# Antibody changes against a putative Fis family transcriptional regulator from Amycolatopsis methanolica

Target sequence: MIEFGRAGPQTLENLSLRVAVASEHGVGDHLVDRILAPLLAQGEFGQELVSSLDAFLAAGMNTAAAAKVLVIHPNTVRYRINQAKHLSGRKLESAQDISEVGWALRRHEWKSRARRLRDSGG

Starting antibody Fv, numbered sequentially along each chain: VH: QVQLVQSGAEVKKPGSSVKVSCKASGGTFSRSSSSWVRQAPGQGLEWMGGILTYVGKANYAQKFQGRVTITADESTSTAYMELSSLRSEDTAVYYCARRPFPFASDPNNENRNPDIWGQGTTVTVSS VL: QSALTQPASVSASPGQSITISCTGTSSAVRNIPLVSWYQQHPGKAPKLLIFDLMQLASGVSHRFSGSKSGNTASLTISGLQAEDEADYYCSSHTRSGERVFGTGTKVTVL

The two are predicted to dock like this:
Amino acid sequence: MIEFGRAGPQTLENLSLRVAVASEHGVGDHLVDRILAPLLAQGEFGQELVSSLDAFLAAGMNTAAAAKVLVIHPNTVRYRINQAKHLSGRKLESAQDISEVGWALRRHEWKSRARRLRDSGG
Amino acid sequence: QVQLVQSGAEVKKPGSSVKVSCKASGGTFSRSSSSWVRQAPGQGLEWMGGILTYVGKANYAQKFQGRVTITADESTSTAYMELSSLRSEDTAVYYCARRPFPFASDPNNENRNPDIWGQGTTVTVSS
Amino acid sequence: QSALTQPASVSASPGQSITISCTGTSSAVRNIPLVSWYQQHPGKAPKLLIFDLMQLASGVSHRFSGSKSGNTASLTISGLQAEDEADYYCSSHTRSGERVFGTGTKVTVL
């Protein structure tokens, strides 16, 4: 898949991002701290922003598609994404910006899954 | 169906502390918030604070900062709220609530659970 | 004083519609973007009715609806029934991420 009209680096990042996130900790943790920590500092409101940002990127930055996944109104998605941009300082307008936000989301997701698996496995 | 079961009622003296537990059964705390809300007799709902369980990060209402500690134990699916330096005006029913925050990759059935509340724990502070 | 103000009580007869207002009264909650509504029967925990301004929680009757005008959110209960007699609270978050509850409204079905 070619994201935002660019082939190559964005496509490669999508294909291998989950592998890189699992094997490389320093960059992922740094990106989480820079991008997502300002959101998570807002408690459960901030976590709603993180979840909405995840759904938005997964939907190819399509507001209506993200709204369907989240089962909320498209205006709520627009509001949440704007707040996420404001708090993270990320405009989501460049391929690098989108890739770094995506990396942070996958690193955050991976860490929460590893924690969940330990708790389930007992 | 996730259920939240809280520890039993407590009677405390002024100046002491209380620690209320909230155990999730039939589900997991992973990627959720656990919030604490109290209600004094005849009064409205008052948010005390909450914790993002998989991050382990708590935030607190300014009114309770310094007196309340909220923690979570993922291995037992239990959240705790401890309130110190108790006063008679801390007499209230203390509720816990859980809200999940799934990612798009999570299973569909987990994604839309409603805000779930425990039964409440009555804490009475009297001399 | 609460940052979210509600009328103390509202009453109506079965079958009528009522509206409960929720107004942000401080700069921390001014221009309330997203509001939740809770129903609480005596001796019970609160139950979520509406989240994100107008989205019904799972299993909640379509007789409940949410809306917003300016700095005021509203919960409307249409076709009022005896079981709707309860306390109702709005809730939102401050700019610092703290959750706040409104002052509460007692609904009486006449």

All structures and outcomes here were computed from predicted interfaces rather than measured.

## Heavy R31->W + light R99->Y

Versus the starting template, this mutant was predicted to be the weaker binder. In CDR-H1, heavy R31 had hydrogen-bonded to target S112, whereas tryptophan found no lasting partner. In CDR-L3, light R99 gave up its salt bridge to target E44; tyrosine rested against E44 and hydrogen-bonded to E48. Either loss could have been responsible.

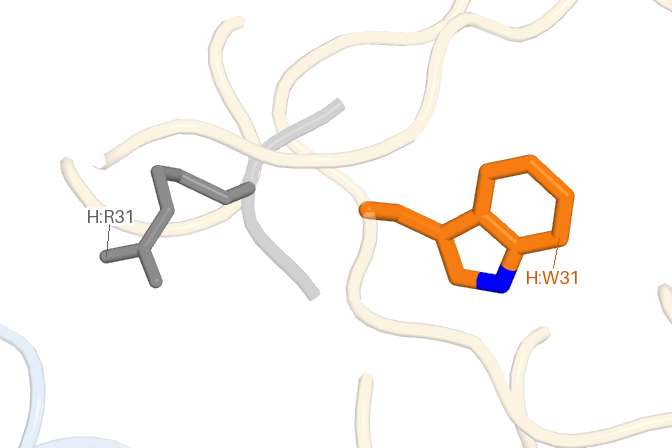
Heavy R31->W, with the old binder laid onto the new pose, the old side chain gray, the new one orange and no target residue (blue in these close-ups) near enough to be drawn. In every panel, a dashed line is a polar contact in that particular model; a bond that most other predictions lack is treated as absent in the text.

## Heavy F101->Q + heavy A104->R + light H93->K

The binder bearing these changes was predicted to stick far worse than the template. Heavy F101 in CDR-H3 had lain against target E44, Q47 and E48, and the heavy A104 backbone had hydrogen-bonded to target D54. Light H93 in CDR-L3 had engaged target E44 and F45. The mutant could not be placed reliably, so its contacts offered no explanation.

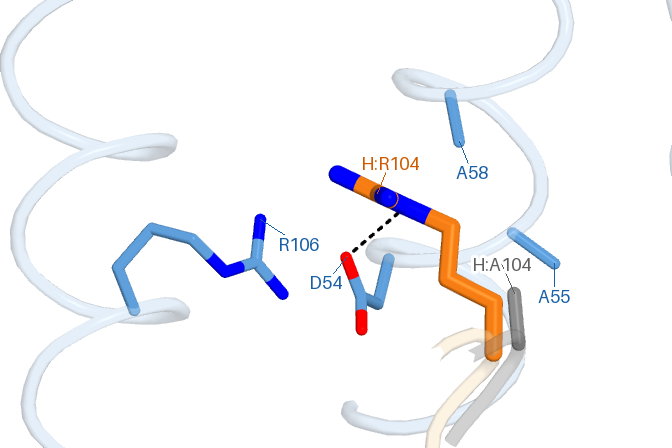
Heavy A104->R with target D54, A55, A58 and R106.

## Heavy T28->I + heavy R31->K + heavy Y54->N

With these changes, computed binding came out about equal to the template's. Heavy T28 had only grazed target R116, and heavy K31 stayed against S112 without the hydrogen bond. In CDR-H2, heavy Y54 had spanned target Q47, H108, S112 and R115, while asparagine just hydrogen-bonded to H108. The lost contacts did not explain the even result.

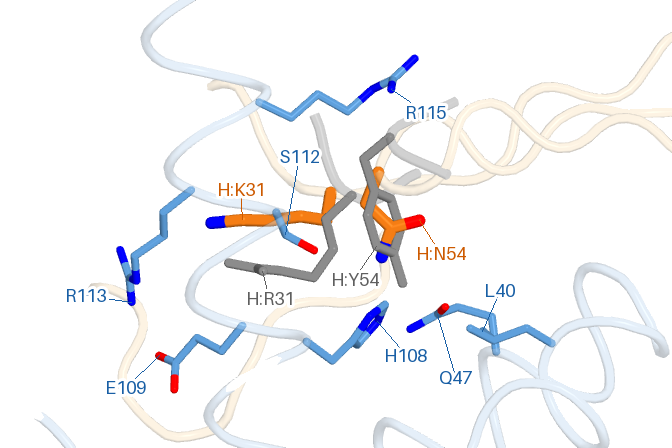
Heavy Y54->N and R31->K among target Q47, H108, S112, R113 and R115.

## Heavy P102->F

This change yielded a binder predicted to grip more firmly, and it became the template. Proline at this CDR-H3 position had only brushed target S51, whereas phenylalanine made a backbone hydrogen bond to it. Proline lacks an amide hydrogen and restricts the backbone, so its removal may have mattered more than the added ring.

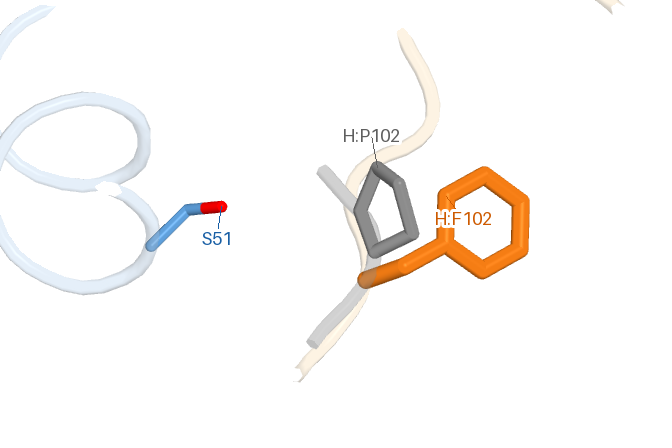
Heavy P102->F beside target S51.

## Light N31->S

The mutant looked neither better nor worse than the template in prediction. In CDR-L1, asparagine had no consistent partner, and serine settled against target Y79. That small contact apparently added little, and the template was retained.

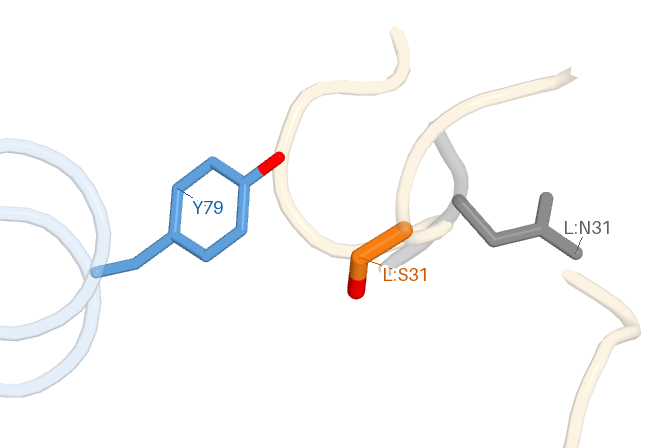
Light N31->S beside target Y79.

## Light Q55->H

Versus the template, this mutant was predicted to be an equally good binder. Glutamine in CDR-L2 had skimmed target H73, while the histidine ring lay along the loop of V71, I72 and H73. Covering more of this loop brought no evident benefit, so glutamine stayed.

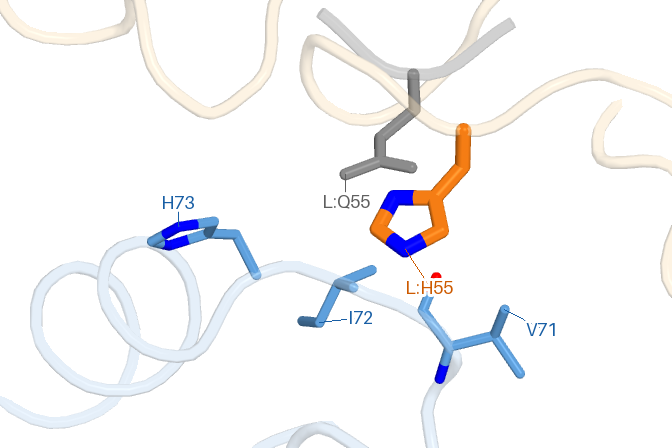
Light Q55->H against target V71, I72 and H73.

## Light D52->W

The binder bearing this change stuck worse than the template in the model. The CDR-L2 aspartate had sat against target T76 and formed a salt bridge with R80. Tryptophan contacted I72 and R80, but a neutral ring probably could not replace the charge pairing. Light R30 and L34 also lost touch with target F45.

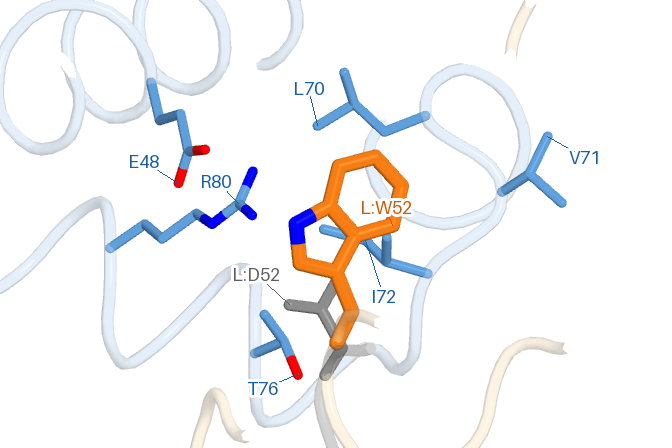
Light D52->W with target I72, T76 and R80.

## Heavy R99->E

With this change, predicted binding came out weaker than for the template. The CDR-H3 arginine had formed salt bridges with target E44 and E48. Glutamate put a negative charge beside those same acids, and repulsion likely outweighed the new packing of heavy F102 against target S51, V69 and L70.

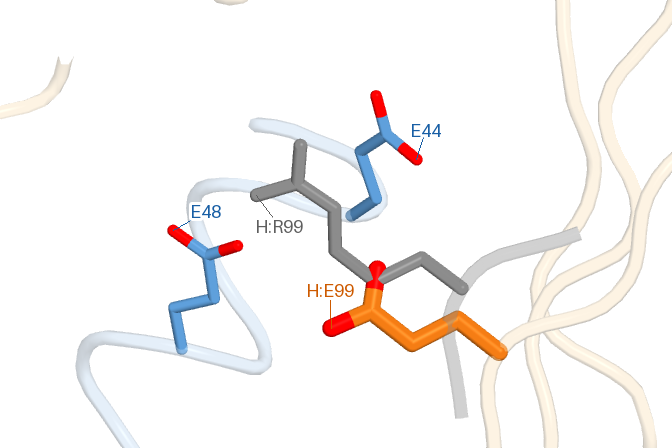
Heavy R99->E facing target E44 and E48.

## Heavy S33->T + heavy L52->F + heavy P100->A

These changes yielded a binder expected to grip far less firmly than the template. Heavy position 33 still met target E44, and heavy position 100 had no stable partner either way. In CDR-H2, heavy F52 kept target G43 and Q47 but traded L40 for E44. The light G97 backbone lost its hydrogen bond to target Q42. These modest differences did not account for so large a drop.

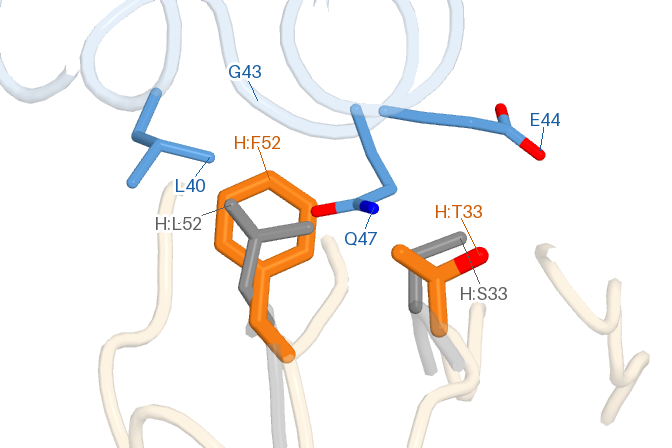
Heavy L52->F and S33->T with target L40, G43, E44 and Q47.

## Heavy F103->M + light N31->S + light P33->E

This mutant looked like a better binder in prediction and became the template. Heavy M103 kept target D54 and E109 but left H108, which heavy F101 now reached along with V50; heavy F102 gained target L70. Flexible methionine may have let the neighboring rings settle. Light S31 met target Y79, while light E33 only skirted N75 and T76. The serine had been neutral alone, pointing toward the other changes or their combination.

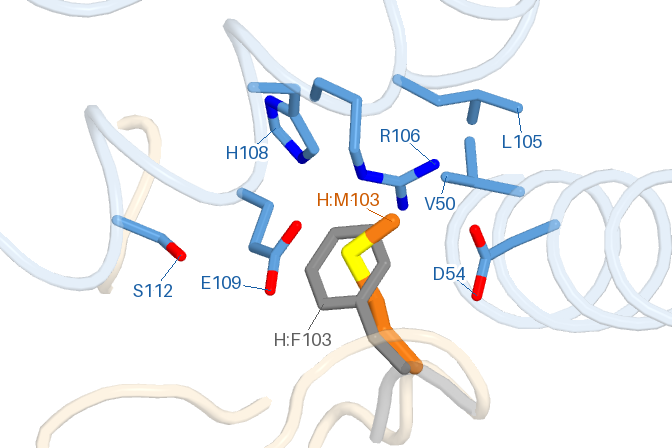
Heavy F103->M with target D54, H108 and E109.

## Heavy R99->K

Versus the template, the lysine mutant was computed to be about as good a binder. It kept the backbone hydrogen bond to target Q47 but lost the salt bridge to E44. Together with the glutamate result, this suggested that a charge compatible with the acidic patch mattered more than that particular bridge. Arginine stayed.

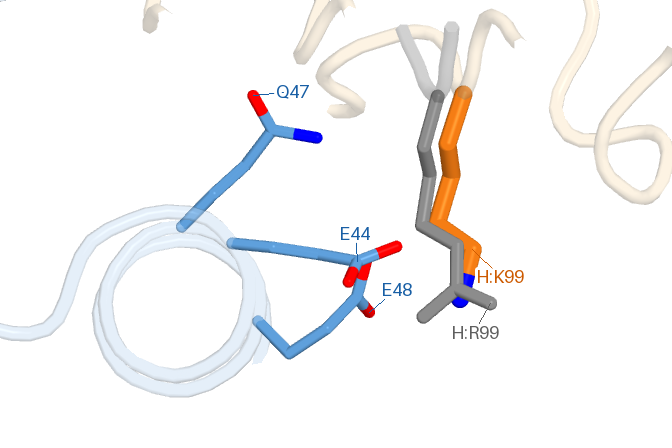
Heavy R99->K with target E44, Q47 and E48.

## Heavy Y54->I + heavy F102->L + heavy M103->V

The binder bearing these changes was predicted to stick far worse than the template. Heavy I54 lost target H108, S112 and the hydrogen bond to Q47. Heavy L102 kept its backbone bond to target S51 and its contact with L70 but lost V69, and heavy V103 no longer reached D54 or E109. Shortening these side chains together probably left the helical surface poorly covered.

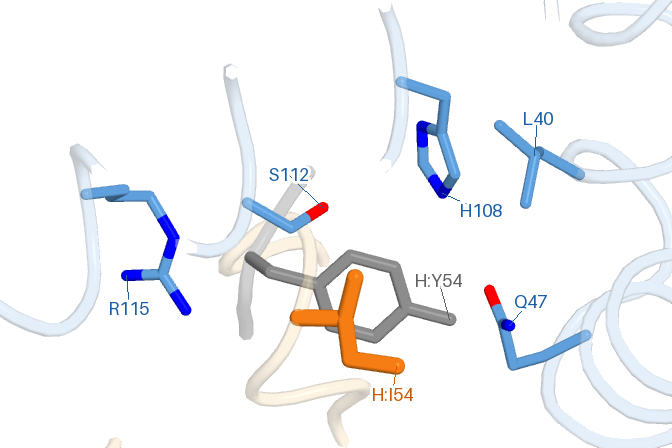
Heavy Y54->I with target Q47, H108, S112 and R115.

## Heavy S33->R

With this change, modelled binding came out weaker than for the template. The CDR-H1 serine had touched target E44 and made a backbone hydrogen bond to Q47. Arginine formed salt bridges with E44 and E48, but the pose shifted, separating heavy R31 from target S112 and heavy L52 from target L40. The charge suited the site, but the bulk apparently did not.

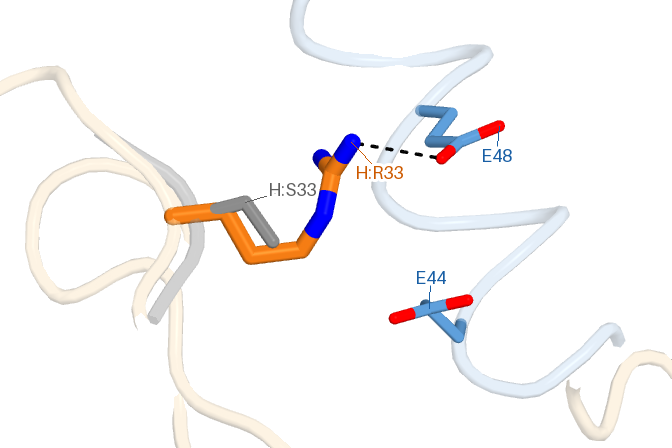
Heavy S33->R with target E44 and E48, the old binder laid onto the new pose.

## Heavy Y54->G + light S31->G + light D52->S

These changes yielded a binder predicted to grip far less firmly than the template. Heavy G54 kept none of the tyrosine's contacts, and light G31 scarcely reached target Y79. Light S52 hydrogen-bonded to target T76 and touched I72 but lost the R80 salt bridge. That loss echoed the tryptophan mutant, though no single change could be blamed here.

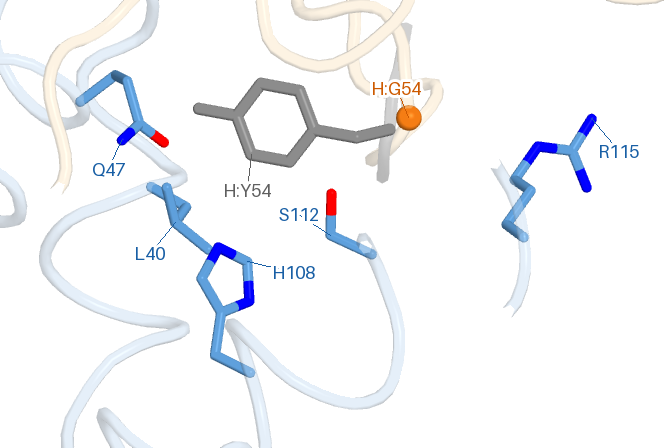
Heavy Y54->G with target Q47, H108, S112 and R115.

## Heavy A104->V + light L34->D

This mutant looked like a better binder than the template in prediction, and both changes were kept. Heavy V104 preserved the backbone hydrogen bond to target D54 and added packing against D54, A55 and A58, where small alanines plausibly left room for a branched side chain. In CDR-L1, light D34 stayed against target F45 but left Y79, which light E33 picked up. Neither change was tested alone.

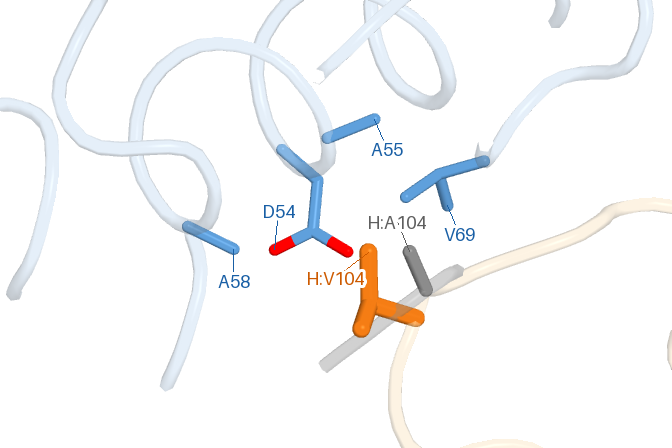
Heavy A104->V with target D54, A55 and A58.

## What the predictions favored

The best design carried heavy P102->F + F103->M + A104->V and light N31->S + P33->E + L34->D, and was predicted to bind far better than the start, with a confidently modelled interface.

Final sequence: VH: QVQLVQSGAEVKKPGSSVKVSCKASGGTFSRSSSSWVRQAPGQGLEWMGGILTYVGKANYAQKFQGRVTITADESTSTAYMELSSLRSEDTAVYYCARRPFFMVSDPNNENRNPDIWGQGTTVTVSS VL: QSALTQPASVSASPGQSITISCTGTSSAVRSIEDVSWYQQHPGKAPKLLIFDLMQLASGVSHRFSGSKSGNTASLTISGLQAEDEADYYCSSHTRSGERVFGTGTKVTVL

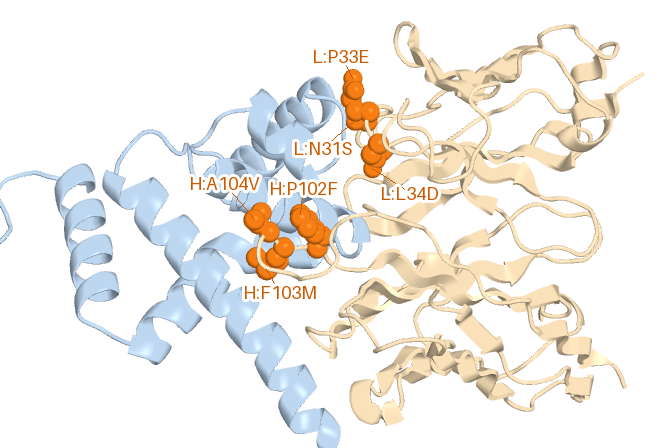
The final complex, with the target pale blue, the binder pale orange and side chains differing from the start as orange spheres.

The predictions favored a hydrophobic stretch in CDR-H3: heavy F101 against target V50 and H108, F102 against V69 and L70, M103 reaching L105 and E109, and V104 beside A55 and A58. Backbone hydrogen bonds to target S51 and D54 accompanied this packing, which argued against proline at heavy 102.

Around that stretch, they favored arginine or lysine at heavy 99 near target E44 and E48, and aspartate at light 52 opposite target R80. Light R99 paired with target E44 and polar CDR-L1 residues lay against F45 and Y79, though their individual worth remained uncertain. At heavy 54, tyrosine and asparagine both reached target H108 and appeared acceptable, while isoleucine and glycine occurred only in much poorer combinations.

The clearest things to avoid were an acid at heavy 99, tryptophan in place of the light 52 aspartate, and a long side chain in place of serine at heavy 33, where even new salt bridges came with a shifted pose and weaker predicted binding.